# Side-chain changes in a minibinder for the protease Prp

The target is the ribosomal processing cysteine protease Prp from Congzhengia, possibly a single domain of it: MTEICVYRKNKDIVKYSVSGHTGFGPAGEDIVCAAVSALCQAALNGLTDVVGIKAGFEVREGYLACIIPETISEPERRDADILLKTLVLSLKDLEEQYGDYITITELEV

The starting design is a 79-residue minibinder: GISEAFRKIVEFARGAFEIAREAESPEEARARLDRLADELADDDDDDDDDGRLAGFQFGFAVDVISDAVIEEVERRRHH

A model of the two together, with the target as the first chain:
């Protein structure tokens, strides 16, 4: 089971995290987990290399998190929002088709 | 741009899941995965910095997802 958390302050996404086990689940779980990880890493790279913000980053066994600073400029926030909303839509699309493998939780902070 | 890369990654994942179910050998799976990746990559403009980065991200996702598919197909073959 891949668990995704999306954290909002008001309507702004300020953090997302992905957690899950690898290597020993049902076969479909491994493929879905790989897809989720790829999307989340692509989003992180987009924030740092395309939008140009200094996103916070946590990685440990079975866990990845990205933290969007609240100090970014308004144009940077606008660009980050487009990217992050696209990420969330893509993850929800996967969840719709593979809901036995993905859980998305949205939290207000 | 990066939004198109995400769309391609999702589309690749959907096709990869079907290939994992249908392929009878790792060799068949690899060939089908490569073909799918090529088809998805061909409909993009990648001459700017955003396009080049997006292309790199798609290639990374293809590698990660393809490896998971091949491991699954091999697992079925060994038992």
């Amino acid at each position: 089971m891949t668990e995704i958390c999306v954290y909002r302050k008001n309507k702004d996404i300020v953090k997302y995290s992905v957690s899950g086990h690898t290597g020993f689940g049902p076969a479909g779980e491994d493929i879905v987990c790989a897809a989720v990880s790829a999307l989340c890493q692509a989003a992180l790279n987009g924030l740092t290399d395309v939008v140009g913000i200094k996103a916070g980053f946590e990685v440990r066994e079975g866990y990845l998190a990205c933290i969007i600073p609240e100090t970014i400029s308004e144009p940077e926030r606008r660009d980050a929002d487009i990217l992050l909303k696209t990420l969330v839509l893509s993850l929800k699309d996967l969840e719709e088709q593979y809901g036995d493998y993905i859980t998305i939780t949205e939290l207000e902070v | 741009g990066i939004s198109e890369a995400f769309r391609k990654i999702v589309e690749f994942a959907r096709g990869a899941f079907e290939i994992a179910r249908e392929a009878e050998s790792p060799e068949e799976a690899r060939a089908r995965l490569d073909r799918l990746a090529d088809e998805l990559a061909d409909d993009d403009d990648d001459d700017d910095d955003d396009g080049r980065l997006a292309g790199f991200q798609f290639g990374f996702a293809v590698d990660v997802i393809s490896d998971a598919v091949i491991e699954e197909v091999e697992r079925r073959r060994h038992h």

The site is mostly helical. One stretch of the target presents Ile31, Val32, Leu39 and several alanines, followed by Asn45, Asp49 and Val50. Another runs from Leu83, Thr86 and Leu87 to Asp93, Gln97 and Tyr98. The binder lays its first and third helices across this surface.

All structures and binding outcomes here are computed predictions, not measurements. Each variant is made from, and compared with, the current lead, meaning the best design so far.

## Nonpolar contacts of the two helices

What happens with alanine in place of the binder's Phe17?

Predicted affinity is lower. In the starting design, this ring on the first helix rests against the target's Gly28, Ile31, Val32 and Tyr98. The variant has no reliable modelled position, but a methyl group is probably too small to cover that patch.

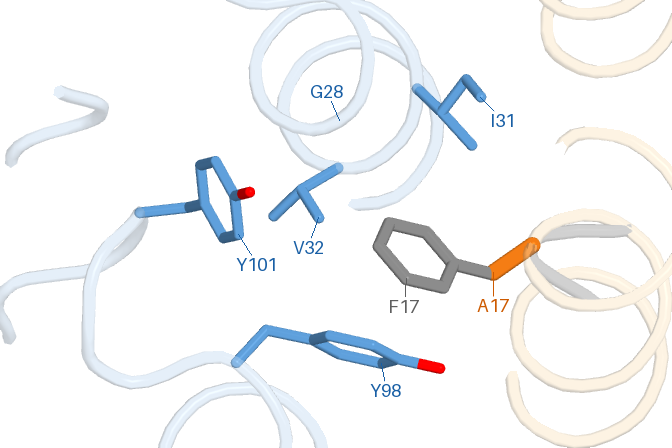
Alanine in place of Phe17, laid onto the earlier pose near target Ile31, Val32 and Tyr98, with the old side chain gray, the new one orange and target residues blue. Throughout, dashed lines are the polar contacts of just the one model drawn; the text follows the consensus of the predictions, so the two can differ.

How does the binder fare with aspartate in place of Phe6 and lysine in place of Phe17?

The pair is expected to hurt. Phe6, also on the first helix, sits in a largely nonpolar pocket formed by target Leu39, Ala42, Ala43, Thr86 and Leu87. Burying a charge at either ring's site would plausibly be costly, though the variant's placement is uncertain and the two effects cannot be separated.

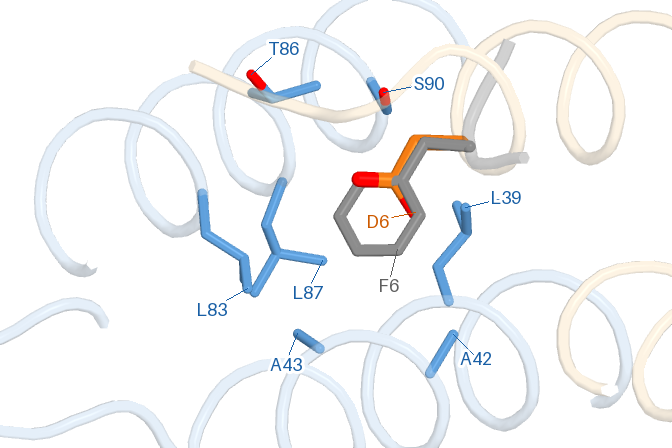
Aspartate in place of Phe6, laid onto the earlier pose among target Leu39, Ala42, Ala43, Thr86 and Leu87.

What about threonine in place of Ile9, with arginine in place of Gln57?

Predicted affinity is lower. The binder's Ile9 touches target Leu39, while Gln57, on the third helix, meets target Ala42 and Asn45. Threonine offers less nonpolar surface, and arginine adds length and charge. Either could matter, but no dependable complex emerges to show which.

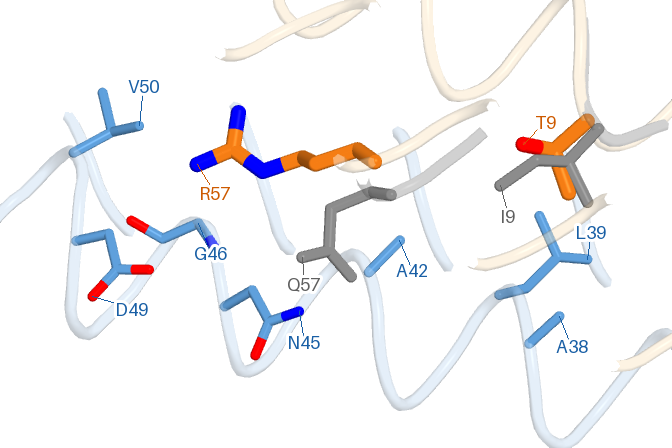
Arginine in place of Gln57 and threonine in place of Ile9, with target Leu39, Ala42 and Asn45.

Suppose the third helix takes leucine in place of Gln57 and tyrosine in place of Ile65. What follows?

These changes are expected to hurt, so the starting design remains the current lead. Ile65 lies against target Ala34 and Ala35, where a large ring may not fit, and leucine removes the amide beside target Asn45. Both explanations are tentative, since the new contacts are unresolved.

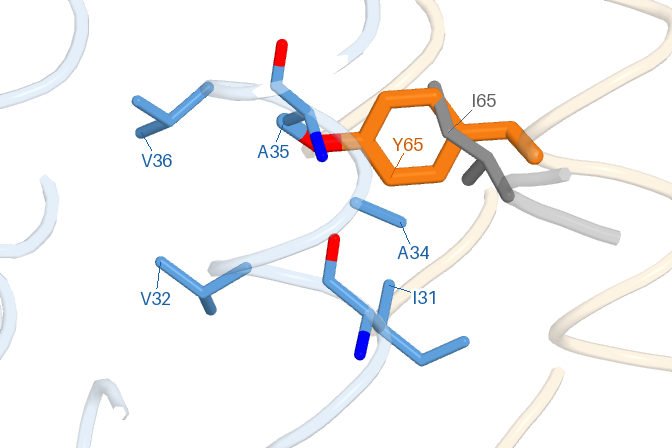
Tyrosine in place of Ile65, near target Ile31, Ala34 and Ala35.

## The two ends of the interface

Does valine in place of the binder's Ser3 make a difference?

Predicted affinity is much higher, and this variant becomes the current lead. Near the start of the first helix, serine only grazes target Thr86, whereas valine settles against it. A branched nonpolar side chain plausibly suits threonine's methyl group.

Distant contacts shift too. Binder Val10 reaches target Leu94, binder Arg14 reaches target Tyr98, and binder Glu72 hydrogen-bonds to the backbone of target Gly28. Meanwhile, binder Phe17 and Val64 lose touch with target Ile31 and Ala34, respectively. Some of the gain may therefore come from the whole binder reseating.

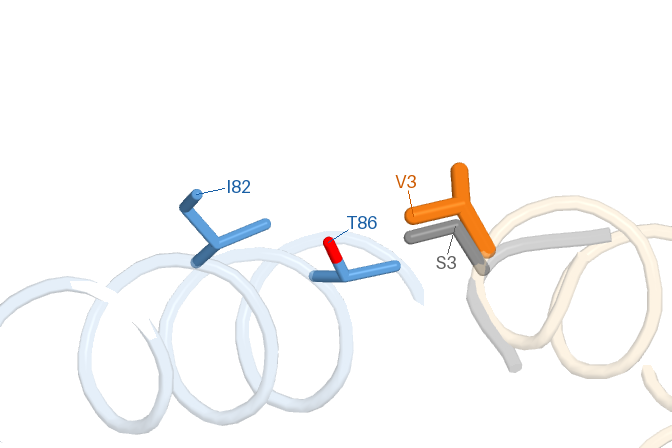
Valine in place of Ser3, with target Ile82 and Thr86.

With Val3 carried forward, what comes of tyrosine in place of Phe17 and glycine in place of Ala68?

Predicted affinity is far lower. In the current lead, Phe17 contacts target Gly28, Val32, Tyr98 and Tyr101, and Ala68 contacts target Asp30 and Ile31. The variant cannot be placed reliably. The added hydroxyl may be hard to accommodate, or glycine may loosen the third helix while giving up a methyl contact.

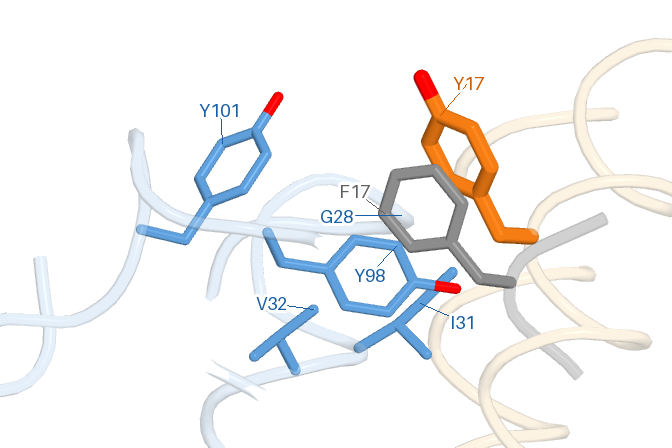
Tyrosine in place of Phe17, with target Gly28, Val32, Tyr98 and Tyr101.

What is the effect of methionine in place of Ile2 together with valine in place of Leu53?

The pair is expected to help, and both changes enter the current lead. Met2 keeps isoleucine's contact with target Leu83 and also reaches Ala42. On the third helix, Leu53 only skims target Asn45, Asp49 and Val50, while Val53 rests against Val50. The binder's Asp50 now meets that same target valine. Closer packing is a reasonable explanation, though neither change can be credited alone.

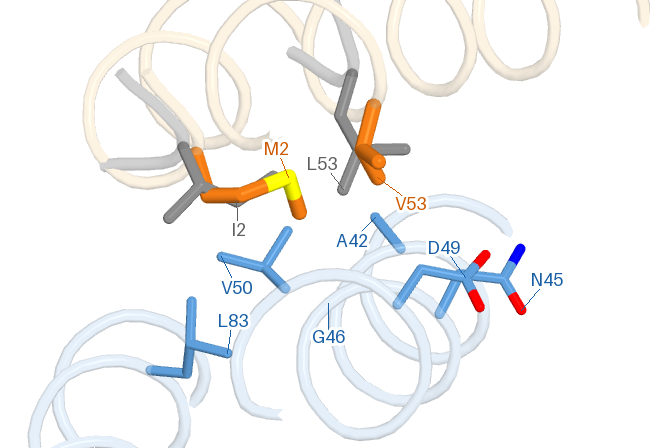
Valine in place of Leu53 and methionine in place of Ile2, with target Ala42, Val50 and Leu83.

## The pocket at Leu39 and the patch at Val32

How does the binder respond to tyrosine in place of Phe6 and leucine in place of Val69?

This combination is expected to hurt badly. Tyrosine would bring a hydroxyl into the nonpolar pocket around target Leu39 and Leu87, and leucine reshapes the side chain that touches target Ile31. Crowding is possible at either site, but there is no trustworthy structure to confirm it.

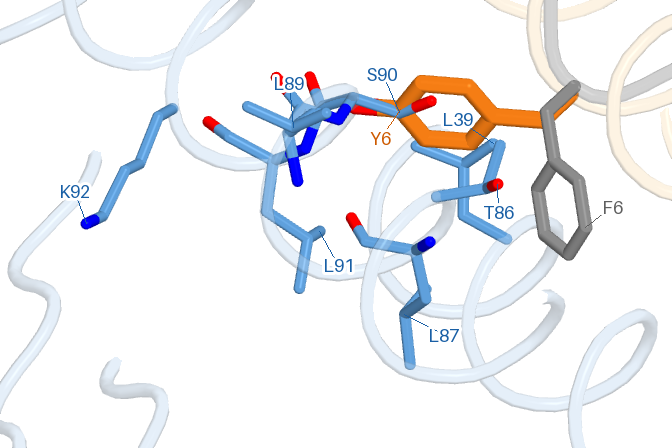
Tyrosine in place of Phe6, laid onto the earlier pose near target Leu39, Thr86, Leu87 and Ser90.

What does isoleucine in place of Phe6 do on its own?

Predicted affinity is much lower. Isoleucine still touches target Leu39 and Thr86 but loses Ala42, Ala43 and Leu87. Elsewhere, binder Phe17 regains target Ile31, while binder Arg14 and Ala68 part from target Tyr98 and Asp30. Nonpolar character alone appears insufficient here: a short side chain that branches near the backbone seems unable to span the pocket.

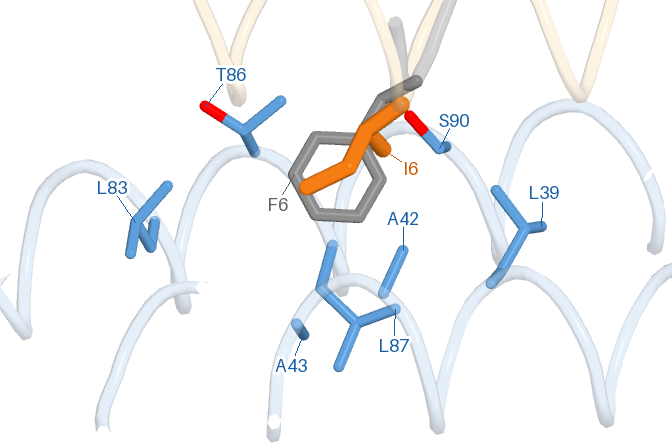
Isoleucine in place of Phe6, with target Leu39, Ala42, Ala43, Thr86 and Leu87.

And threonine in place of Phe6, combined with tryptophan in place of Ala13?

Predicted affinity is again far lower, and the bound arrangement is uncertain. Threonine is smaller and more polar than isoleucine, so it probably fills the pocket poorly. The binder's Ala13 lightly brushes target Ala35, Leu94 and Tyr98, but that need not mean there is room for tryptophan.

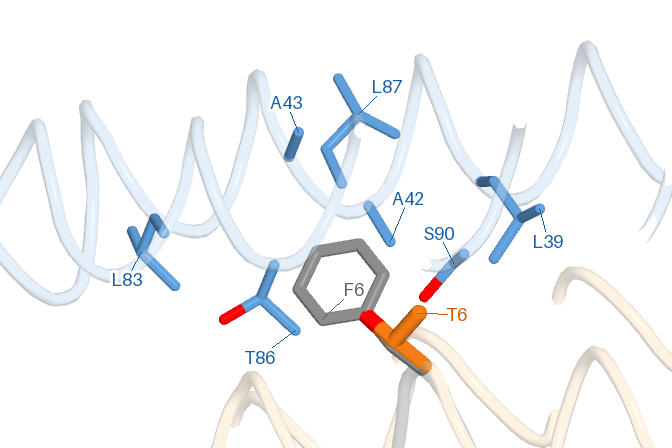
Threonine in place of Phe6, laid onto the earlier pose among target Leu39, Ala43, Thr86 and Leu87.

Where does leucine in place of Phe17 leave the design?

Predicted affinity is about the same, and the current lead stands. Leucine retains target Gly28, Val32 and Tyr98, trading Tyr101 for Ile31, while binder Ala68 loses target Asp30. Taken with the alanine variant, this suggests that position 17 needs nonpolar bulk but can do without a ring.

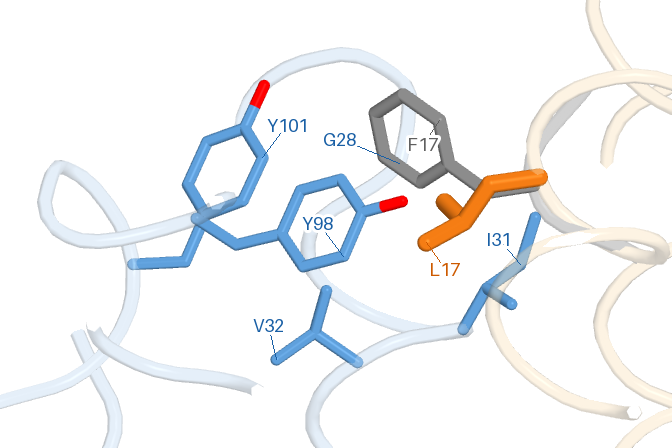
Leucine in place of Phe17, with target Ile31, Val32, Tyr98 and Tyr101.

## Polar contacts and their neighbours

What results from histidine in place of Arg14 and lysine in place of the binder's Asp50?

Together they are expected to hurt greatly. Arg14, on the first helix, forms a salt bridge with target Asp93, hydrogen-bonds to Gln97 and lies against Gln97 and Tyr98. Histidine is shorter and mostly neutral, so it would probably lose the bridge. Lysine reverses a charge beside target Val50. Without a credible model of the complex, the blame cannot be divided.

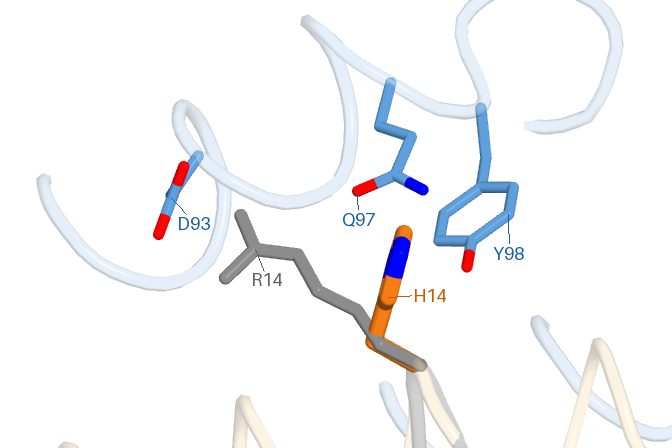
Histidine in place of Arg14, laid onto the earlier pose near target Asp93, Gln97 and Tyr98.

How about proline in place of Arg14, with serine in place of Gln57?

Predicted affinity is far lower. Proline removes the charge facing target Asp93 and tends to break helices. Serine may be too short for the hydrogen bond that Gln57 makes with target Asn45 in the current lead. These are inferences from chemistry, as the variant's own contacts are unclear.

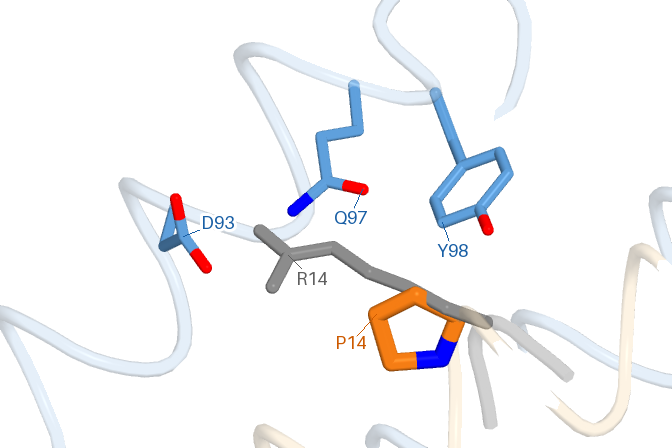
Proline in place of Arg14, with target Asp93, Gln97 and Tyr98.

What happens when the only change is lysine in place of Gln57?

It is expected to hurt severely. Lysine still touches target Asn45 but loses the hydrogen bond and the contact with Ala42. The binder's Met2, Asp50 and Ala68 also lose target Ala42, Val50 and Asp30, respectively, although binder Val64 regains target Ala34. A neutral amide seems to suit this spot much better than a long, charged side chain.

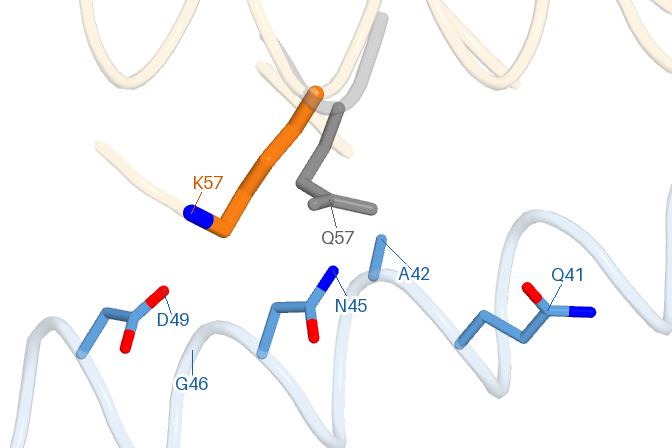
Lysine in place of Gln57, with target Gln41, Ala42, Asn45 and Asp49.

What do lysine in place of Arg14 and leucine in place of Phe17 do together?

Predicted affinity is essentially unchanged, and the variant is set aside. Lys14 keeps the salt bridge to target Asp93 and still touches Gln97, without arginine's hydrogen bond or Tyr98 contact. Leu17 makes the same contacts as it does alone, and binder Ala68 again loses target Asp30. The salt bridge looks like the main contribution of position 14.

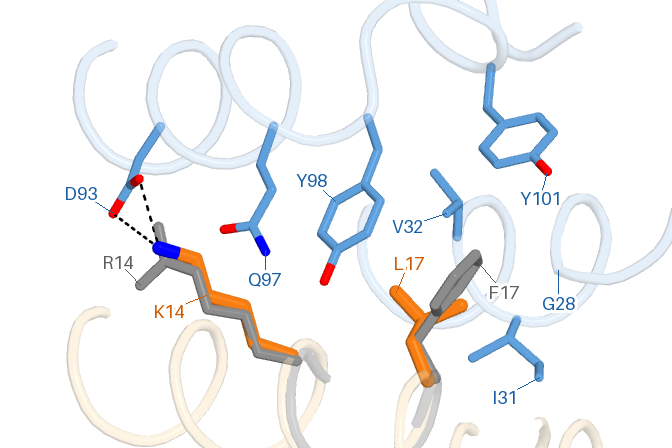
Leucine in place of Phe17 and lysine in place of Arg14, with target Ile31, Val32, Asp93, Gln97 and Tyr98.

## Along the first helix and across to the third

How does the design do with methionine in place of both Phe6 and Phe17?

Predicted affinity holds roughly level, and the current lead keeps its phenylalanines. Met6 reaches target Leu39, Ala43, Thr86 and Leu87, missing only Ala42. Met17 covers the same target residues as leucine does, and binder Met2 gains target Gly46. Methionine's length and flexibility probably let it extend into the pocket where isoleucine falls short.

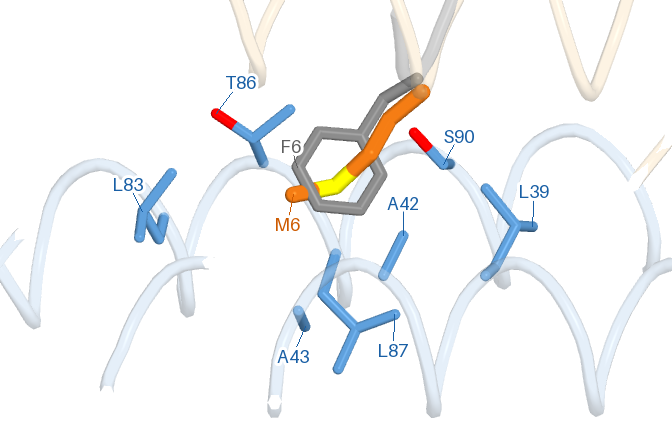
Methionine in place of Phe6, with target Leu39, Ala42, Ala43, Thr86 and Leu87.

What follows from lysine in place of Arg14 and glutamate in place of Val53?

Predicted affinity is higher, and both changes are kept. Lys14 bridges to target Asp93 and touches Gln97 and Tyr98, losing the hydrogen bond to Gln97. Glu53 maintains the contact with target Val50 and adds Asp49, although this brings two negative charges together.

Lysine is also part of an earlier neutral pair, which hints at a role for glutamate, but neither change is tested alone. The contacts do not fully explain the gain.

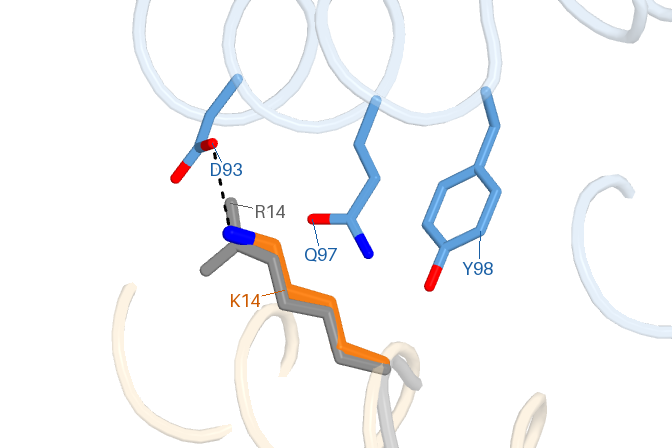
Lysine in place of Arg14, with target Asp93, Gln97 and Tyr98.

## The whole interface

The best design overall has methionine in place of Ile2, valine in place of Ser3, lysine in place of Arg14 and glutamate in place of Leu53. Its predicted affinity is much higher than that of the starting design, and its interface is modelled with confidence.

Its sequence is: GMVEAFRKIVEFAKGAFEIAREAESPEEARARLDRLADELADDDDDDDDDGREAGFQFGFAVDVISDAVIEEVERRRHH

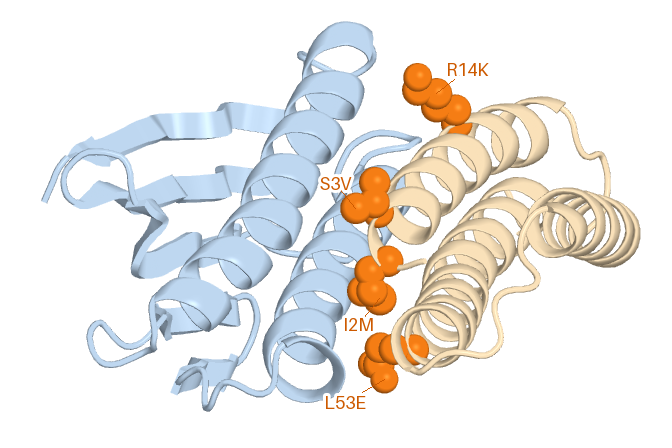
The final complex, with the target pale blue, the binder pale orange and the side chains that differ from the start as orange spheres.

The predictions favor a first helix with long or aromatic nonpolar side chains at positions 6 and 17. Position 6 should reach across to target Ala43 and Leu87, as phenylalanine and methionine do. Position 17 accepts phenylalanine, leucine or methionine against target Val32 and Tyr98. Between them, arginine or lysine at position 14 pairs with target Asp93. On the third helix, glutamine at position 57 is favored beside target Ala42 and Asn45.

The predicted gains involve the edge of the interface. Valine at position 3 is the only change that helps in isolation, though its contact with target Thr86 is not prominent in the final complex. Methionine at position 2 and valine or glutamate at position 53 are favored as parts of pairs.

The clearest things to avoid are isoleucine at position 6, alanine at 17 and lysine at 57. With less certainty, because they come with other changes, the predictions also disfavor charged or hydroxyl-bearing side chains at 6 and 17, histidine at 14, large rings at 13 and 65, and proline or glycine at contact positions within the helices.